Side-chain edits in an antibody Fv against a GAF domain-containing protein

The target was a GAF domain-containing protein: MPTTAHSTPEAFRSFRQAFDAQGLRAALGELAMLSDYRYIGIWRFQDGRAAAAVHVDRQNPLEENAAEVPETATYCTFVRDSGQPFRTADSQADPRLGTHPARDVVRTYCGVPLMDSEGAVLGTLCHYDLEPRDPEQINVELMLMVSSFISLNGHLPHYPAA

The starting Fv, numbered sequentially along each chain, was: VH: EVQLVQSGAEVKKPGASVKVSCKASGYNINDHSLHWVRQAPGQGLEWIGGINLAFNFTKYRRKFQGRVTMTADTSTSTVYMELSSLRSEDTAVYYCTRPGRLKFPVKFAYWGQGTLVTVSS VL: DVQVTQSPSSLSASVGDRVTITCRSSQSVTNIFGQNKLSWYLHKPGKAPQLLIYGASNRASGVPDRFSGSGSGTDFTLTISSLQPEDFATYYCLQSLSLPYTFGQGTKVEIK

Predicted complex (target, then binder):
């Protein structure tokens, strides 16, 4: 259930207020409430694997973790390899994803790069769901503002420890 | 290191309320959910509910809905479980517990020492 | 709600015996990443429960290798390959795929 739409500056201020008061996970929760997408996360890459350093499941907010998976099992590698946002409204209708391991499970995705000041992609900030969703629910400009704030101000969480 | 230290044993009469505390150290309570599990004498473990402070989210098992409230005080790093309208069947050891934070979803890795609540007339 | 049923409810065994406990859920507890949201706990009177196995098959830190877990979907097994004196306890499985989280009813392992 998405909240009332806000301008991008208003939504970013709300994110910043939650971040300052309660930290990164709470602030990502604010983003999650702006759409019907079930998941939001910050995913990092290491040694051919991907793991969520922060992950929110709107249907089970008591669950804190996502699995570590091969990076090739994620759409996040499209973001890392291009340095650009990647989105799909329905993986099963997207010819780019015909053989992708996630196509039958992760049906919709919107991700943006988390970059350092030199342009290296350190991870992704993404929304995703197990059902097709309207991609216009995701404000990509806001995601890019948030990703810049996180990565350029020293707030990017490390790859999860064992 | 992560530690969960609970308040001491309580003796209550039927109809009263009890508020059990769980003081957390070694982590920020805004970063992890905290759950409550009980065991009545001769019974198995029973999940009561959990709280995630980051989302102001609580979920309780249906049989406790309306009688249980979970709250927290971040300034003291303490989570509380209050159970009202106590019955003799509520006599149990109450545990707070927290999931592990690892690459894999690790469930209840950290436990408080337990709080015995006795409900007797 | 997902119901979780353990079998047997109790058993008697001797030190050195192989012990097998099963856990069956009313619905699959496998998530979208292929992980089984099924964990096993040991509980002794007067002590807090102790995590033994998470993700159906992964031993928690400090848990001896005589404990192993297996299974997927709806059917899971905890095995103790050679029972030790400290293993006499009650064992519980927990499904944590969906709220409310639900424990099995427990399996008491008693000395014969």
């Amino acid at each position: 259930m998405p909240t009332t739409a806000h301008s991008t500056p208003e939504a970013f201020r709300s994110f910043r207020q939650a971040f300052d008061a309660q930290g990164l996970r709470a602030a990502l929760g604010e983003l999650a409430m702006l759409s019907d997408y079930r998941y939001i996360g910050i995913w990092r890459f290491q040694d051919g694997r991907a793991a969520a350093a922060v992950h929110v499941d709107r249907q089970n907010p008591l669950e804190e973790n996502a699995a570590e998976v091969p990076e090739t099992a994620t759409y996040c590698t499209f973001v890392r390899d291009s340095g650009q946002p990647f989105r799909t409204a329905d993986s099963q209708a997207d010819p780019r994803l015909g053989t992708h391991p996630a196509r039958d499970v992760v049906r919709t995705y919107c991700g943006v790069p988390l970059m350092d000041s030199e342009g290296a992609v350190l991870g992704t900030l993404c929304h995703y769901d197990l059902e097709p969703r309207d991609p216009e629910q995701i404000n990509v400009e806001l995601m890019l503002m948030v990703s810049s704030f996180i990565s350029l101000n020293g707030h990017l969480p490390h790859y999860p420890a064992a | 290191e992560v530690q969960l230290v609970q308040s001491g044993a309580e003796v209550k009469k039927p109809g009263a309320s009890v508020k059990v505390s769980c003081k957390a150290s070694g982590y920020n309570i805004n970063d992890h959910s905290l759950h409550w599990v009980r065991q009545a004498p001769g019974q198995g473990l029973e999940w009561i509910g959990g709280i995630n402070l980051a989302f102001n989210f609580t979920k309780y098992r249906r049989k406790f809905q309306g009688r249980v409230t979970m709250t927290a005080d971040t300034s003291t790093s303490t989570v509380y479980m209050e159970l009202s309208s106590l019955r003799s069947e509520d006599t149990a050891v109450y545990y707070c517990t927290r999931p592990g934070r690892l690459k894999f979803p690790v469930k209840f890795a950290y436990w408080g020492q337990g709080t015995l609540v006795t409900v007797s007339s | 709600d997902v119901q979780v049923t353990q079998s047997p409810s109790s058993l008697s065994a001797s030190v050195g015996d192989r012990v097998t406990i099963t856990c069956r859920s009313s619905q699959s507890v496998t998530n979208i990443f292929g992980q089984n949201k099924l964990s096993w706990y040991l509980h002794k009177p007067g002590k807090a429960p102790q995590l033994l196995i998470y993700g159906a098959s992964n031993r928690a830190s400090g848990v001896p290798d005589r404990f192993s877990g297996s299974g997927s979907g709806t059917d899971f097994t905890l095995t103790i390959s050679s029972l030790q004196p400290e293993d006499f306890a009650t064992y519980y499985c927990l499904q944590s795929l969906s709220l409310p989280y639900t424990f099995g009813q427990g399996t008491k392992v008693e000395i014969k």

All structures and binding changes were computational predictions rather than laboratory measurements.

The first mutant, light tyrosine 101 to arginine, was predicted to fall behind the starting design, which remained the incumbent. The tyrosine, in CDR-L3, had hydrogen-bonded to target Asn60. Arginine formed a salt bridge with target Glu63 instead, and light Leu99 also lost contact with Asn60. The new charge pair apparently did not repay those losses.

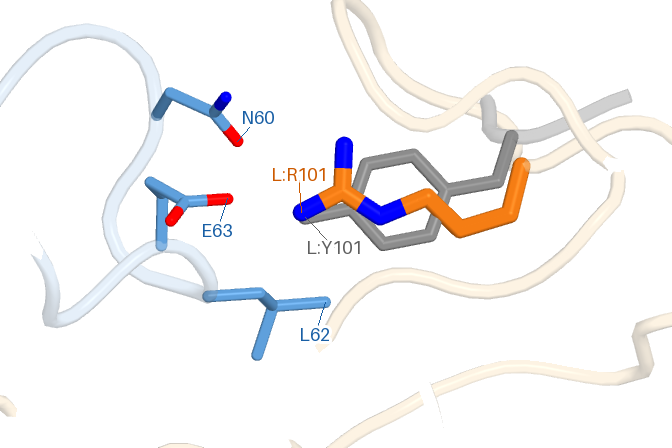
Light tyrosine 101 (gray) to arginine (orange), with target Asn60, Leu62 and Glu63 (blue). Dashes in these pictures mark polar contacts in a single prediction; the text follows the consensus of the predictions, so the two can differ.

Heavy valine 106 to asparagine made predicted binding neither tighter nor looser. Both side chains only grazed target Asn65 from CDR-H3, so the amide seemingly found no useful partner.

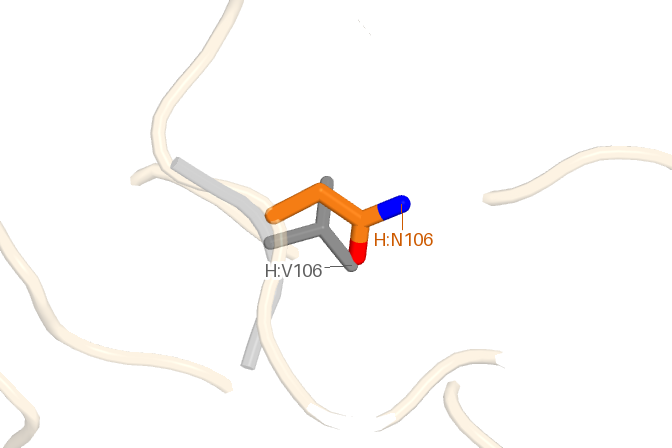
Heavy valine 106 to asparagine, with no target residue near enough to draw.

For heavy lysine 103 to leucine, the prediction was no real difference in affinity. This CDR-H3 lysine had formed a salt bridge with target Glu68 and lain along the target's tail, from Tyr159 to Ala162. Leucine retained only packing against Glu68 and Pro160, suggesting that the charge was dispensable.

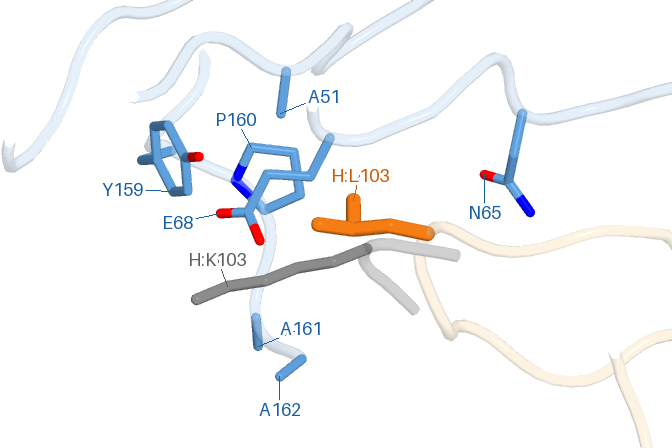
Heavy lysine 103 to leucine, with target Glu68 and Tyr159 to Ala162.

With light leucine 99 to proline, modelled binding improved, and this mutant became the incumbent. The CDR-L3 leucine had touched target Asn60 and Leu62. Proline kept only Asn60, while heavy Asn30 gained packing against target Gln22. Proline restricts the backbone and may have steadied the loop, but the contacts alone did not explain the gain.

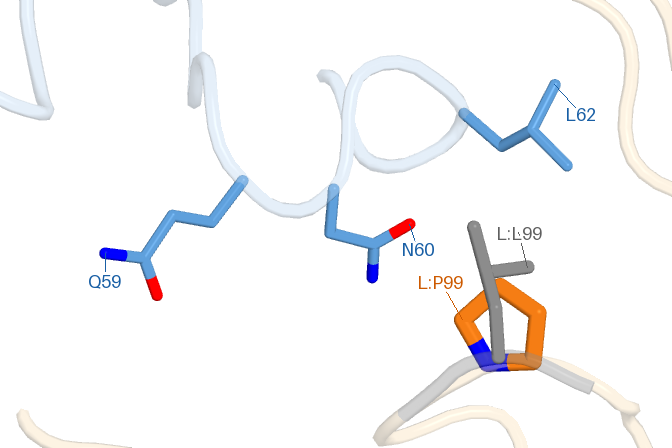
Light leucine 99 to proline, with target Gln59, Asn60 and Leu62.

Set against the incumbent, heavy asparagine 52 to glutamine had the predicted advantage and was carried forward. The longer CDR-H2 amide still rested against target Pro61 but lost the hydrogen bond to its backbone, and heavy Trp47 lost contact with target Leu62. These losses left the improvement unexplained.

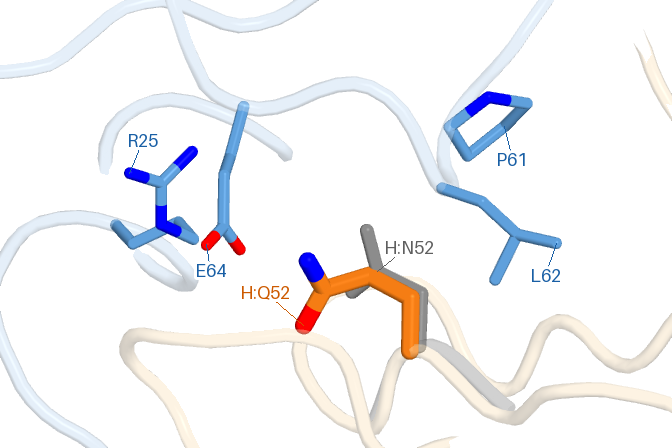
Heavy asparagine 52 to glutamine, with target Arg25, Pro61, Leu62 and Glu64.

Heavy lysine 107 to arginine was expected, if tested, to come out level with the incumbent. The salt bridge from this CDR-H3 position to target Glu63 disappeared, and arginine found no lasting partner. New packing of heavy Trp47 against target Leu62, and of heavy Phe104 against target Ala162, may have compensated.

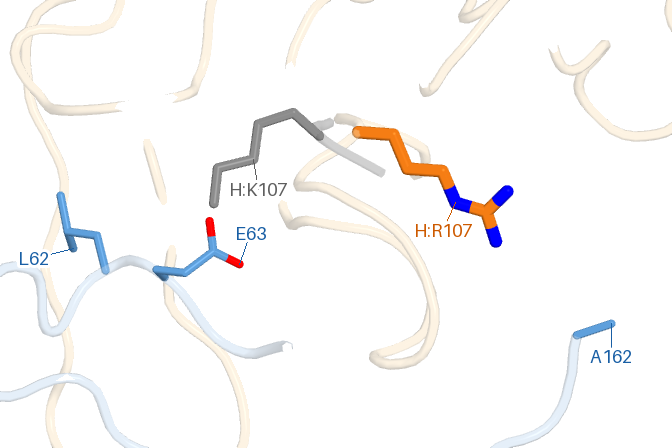
Heavy lysine 107 to arginine, with target Leu62, Glu63 and Ala162.

Heavy serine 33 to phenylalanine was predicted to make a far looser binder. The CDR-H1 serine had sat against target Leu62 and hydrogen-bonded to its backbone, while its own backbone bonded to target Glu64. The mutant could not be placed reliably on the target. A bulky ring without a hydroxyl plausibly did not suit this close, polar fit.

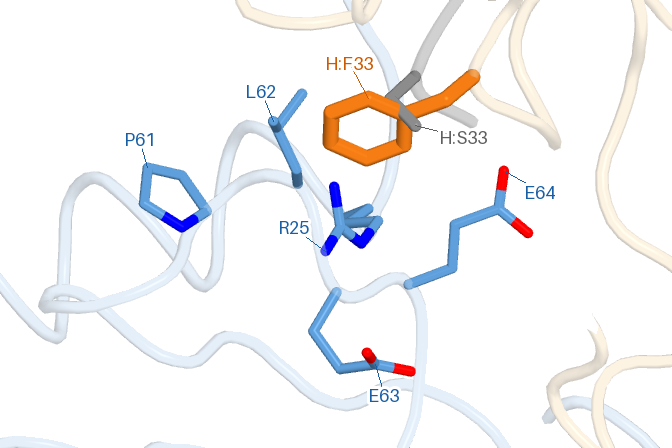
Heavy serine 33 to phenylalanine, with target Pro61 to Glu64.

For heavy alanine 54 to tyrosine together with light isoleucine 32 to tryptophan, the computed result was a large loss of affinity. In CDR-H2, tyrosine kept alanine's contacts with target Arg25 and Ala26 and added Val56. In CDR-L1, tryptophan kept target Val105 and Leu130 and added Val106 and Tyr128. However, the heavy Asp31 backbone lost its hydrogen bond to target Arg25, and heavy Pro99 left target Glu64. The added bulk may have shifted the Fv, though neither edit could be blamed alone.

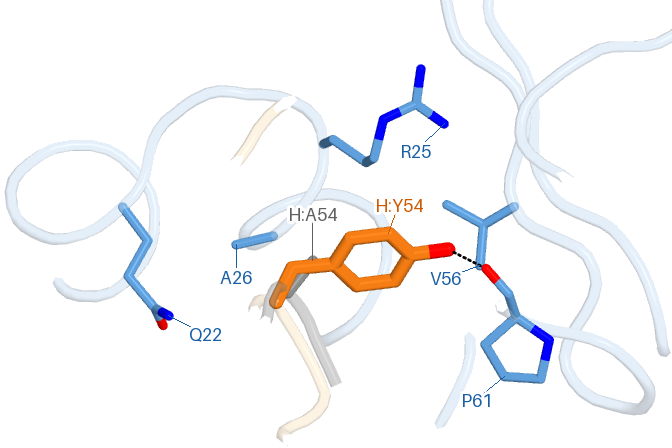
Heavy alanine 54 to tyrosine, with target Arg25, Ala26 and Val56.

With heavy histidine 35 to tyrosine, modelled binding deteriorated. Tyrosine preserved this CDR-H1 contact with target Leu62 and added a hydrogen bond to its backbone. Yet heavy Asp31 lost its bond to target Arg25, and light Lys37 its salt bridge with target Glu63, suggesting that the larger ring was accommodated at a cost elsewhere.

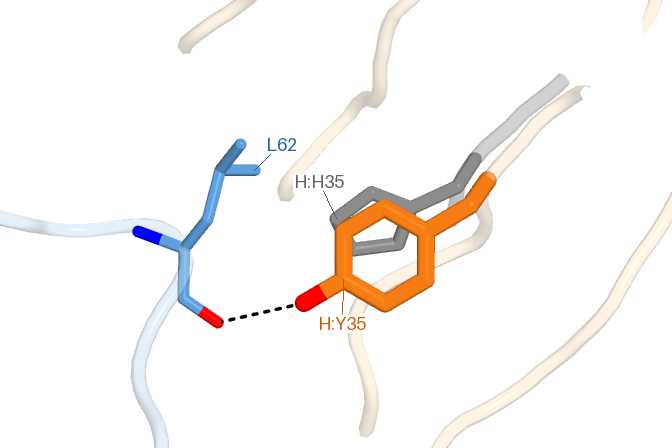
Heavy histidine 35 to tyrosine, with target Leu62.

When heavy glycine 50 to phenylalanine was combined with heavy valine 106 to tyrosine, the predicted advantage lay heavily with the incumbent. The glycine, in CDR-H2, had only skirted target Leu62, as the valine had target Asn65. No dependable complex emerged for the mutant. Either ring, or both, might have lacked room.

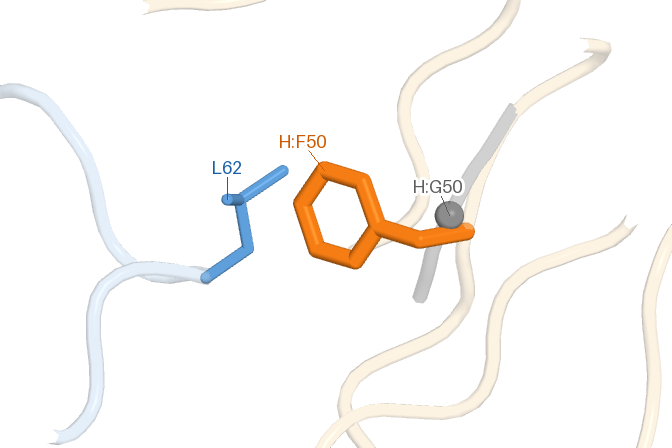
Heavy glycine 50 to phenylalanine, with target Leu62.

Heavy aspartate 31 to tyrosine with heavy glycine 100 to leucine was expected to trail the incumbent. In CDR-H1, a backbone hydrogen bond to target Arg25 gave way to packing against target Gly23. In CDR-H3, glycine had brushed target Asn65, whereas leucine made no consistent contact. Heavy Ala54 also left target Arg25, and heavy Pro99 left target Glu64. New hydrogen bonds elsewhere apparently fell short, and the effects of the two edits could not be separated.

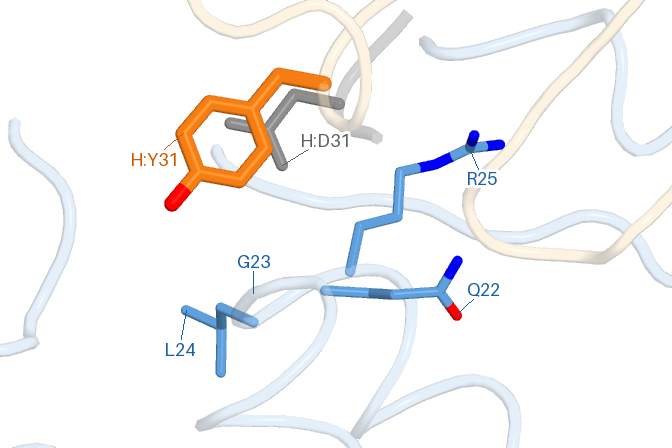
Heavy aspartate 31 to tyrosine, with target Gln22 to Arg25.

Heavy lysine 103 to isoleucine left predicted binding about as tight as the incumbent's. The salt bridge was lost, but isoleucine lay against target Glu68, Pro160 and Ala161. As with leucine, an aliphatic side chain seemed sufficient.

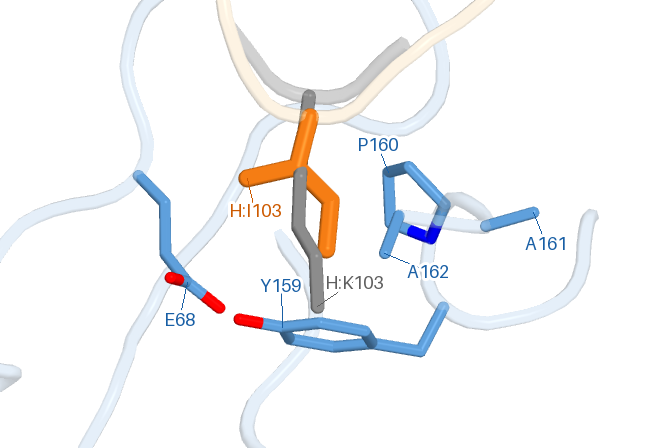
Heavy lysine 103 to isoleucine, with target Glu68 and Tyr159 to Ala162.

For heavy glycine 50 to aspartate, the prediction was a steep drop in affinity. Glycine had made only marginal contact with target Leu62, yet the mutant's binding position became uncertain. Crowding, perhaps worsened by a charge beside the hydrophobic leucine, would fit both this result and that of the double mutant carrying phenylalanine here.

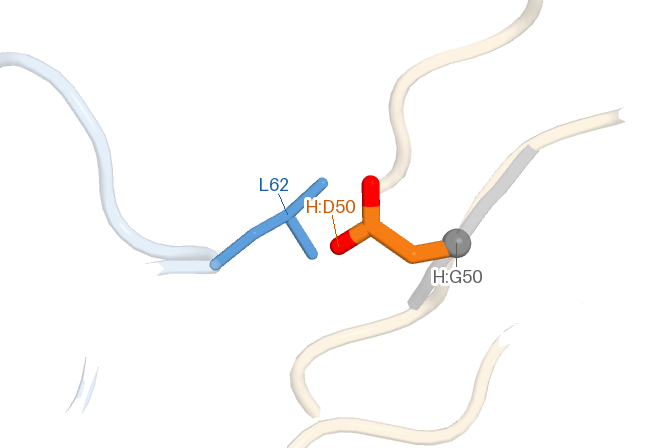
Heavy glycine 50 to aspartate, overlaid on the incumbent's pose, with target Leu62.

With heavy serine 33 to leucine, computed binding deteriorated sharply. Leucine packed against target Leu62 and Glu64, and its backbone still bonded to Glu64, but serine's hydrogen bond to the Leu62 backbone was gone. Heavy Asn30 and Asp31 also lost their bonds to target Gln22 and Arg25, respectively. Like phenylalanine, leucine pointed to a need for small size, a hydroxyl, or both.

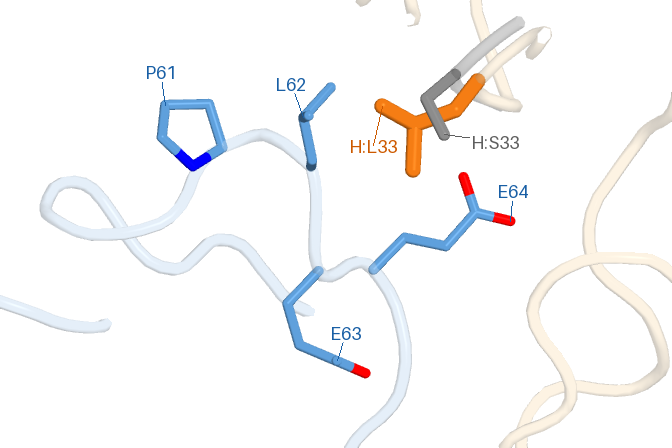
Heavy serine 33 to leucine, with target Pro61 to Glu64.

Against the incumbent, heavy leucine 53 to valine with heavy phenylalanine 57 to tyrosine held the predicted advantage, and both CDR-H2 edits were kept. Valine, like leucine, scarcely reached target Gln22, and tyrosine preserved the ring's packing against target Pro61 and Leu62. Heavy Gln52 gained a hydrogen bond to the Pro61 backbone. The loop may have settled more favorably, but neither edit was tried alone.

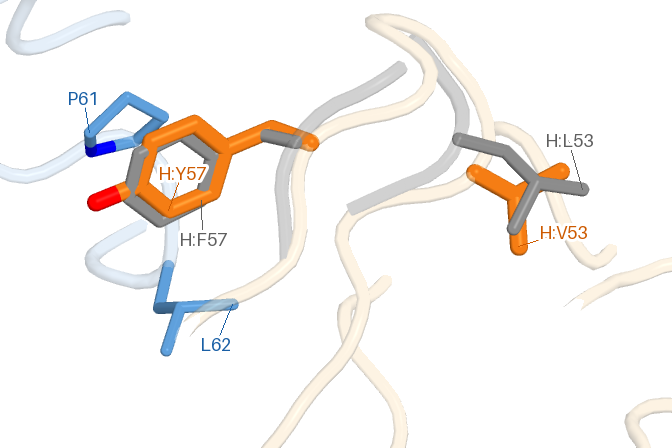
Heavy leucine 53 to valine and phenylalanine 57 to tyrosine, with target Pro61 and Leu62.

Heavy arginine 101 to isoleucine with light phenylalanine 33 to tryptophan was expected to draw level with the incumbent and was not kept. In CDR-H3, a hydrogen bond to the target Ala162 backbone gave way to a faint contact with Ala161. The CDR-L1 ring kept target Ala67 and exchanged Ala66 for Tyr128. New hydrogen bonds from heavy Ser33 to target Glu64, and between the backbones of heavy Lys103 and target Ala161, may have offset the losses.

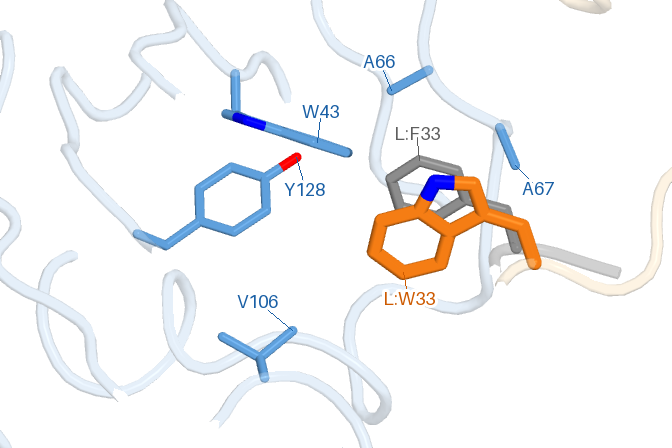
Light phenylalanine 33 to tryptophan, with target Ala66, Ala67 and Tyr128.

The best design, predicted to bind far better than the start, carried light Pro99 and heavy Gln52, Val53 and Tyr57: VH: EVQLVQSGAEVKKPGASVKVSCKASGYNINDHSLHWVRQAPGQGLEWIGGIQVAFNYTKYRRKFQGRVTMTADTSTSTVYMELSSLRSEDTAVYYCTRPGRLKFPVKFAYWGQGTLVTVSS VL: DVQVTQSPSSLSASVGDRVTITCRSSQSVTNIFGQNKLSWYLHKPGKAPQLLIYGASNRASGVPDRFSGSGSGTDFTLTISSLQPEDFATYYCLQSLSPPYTFGQGTKVEIK

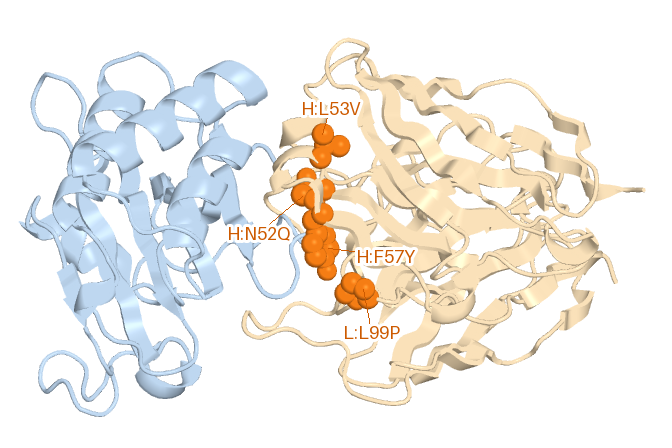
The final complex, with the target pale blue, the Fv pale orange and the edited side chains as orange spheres.

Overall, the predictions favored a close fit around the target loop from Asn60 to Glu64. Near target Leu62 they preferred a small hydroxyl side chain at heavy Ser33, histidine over tyrosine at heavy 35, and no side chain at heavy Gly50. The best design met target Pro61 with the amide of heavy Gln52 and the rings of heavy Phe55 and Tyr57, Glu63 with the positive charge of light Lys37, and Glu64 with heavy His32 and Pro99. Near target Asn60, light Pro99 and Tyr101 were preferred. Hydrogen bonds from heavy Asn30 and Asp31 held the target helix at Gln22 and Arg25, and several poorer mutants had lost the Arg25 bond.

Heavy 103 tolerated aliphatic residues, heavy 106 asparagine and heavy 107 arginine, all without predicted gain. The predictions thus favored modest edits in CDR-H2 and proline in CDR-L3, and disfavored added bulk at heavy 33, 35 and 50, even where it brought new contacts.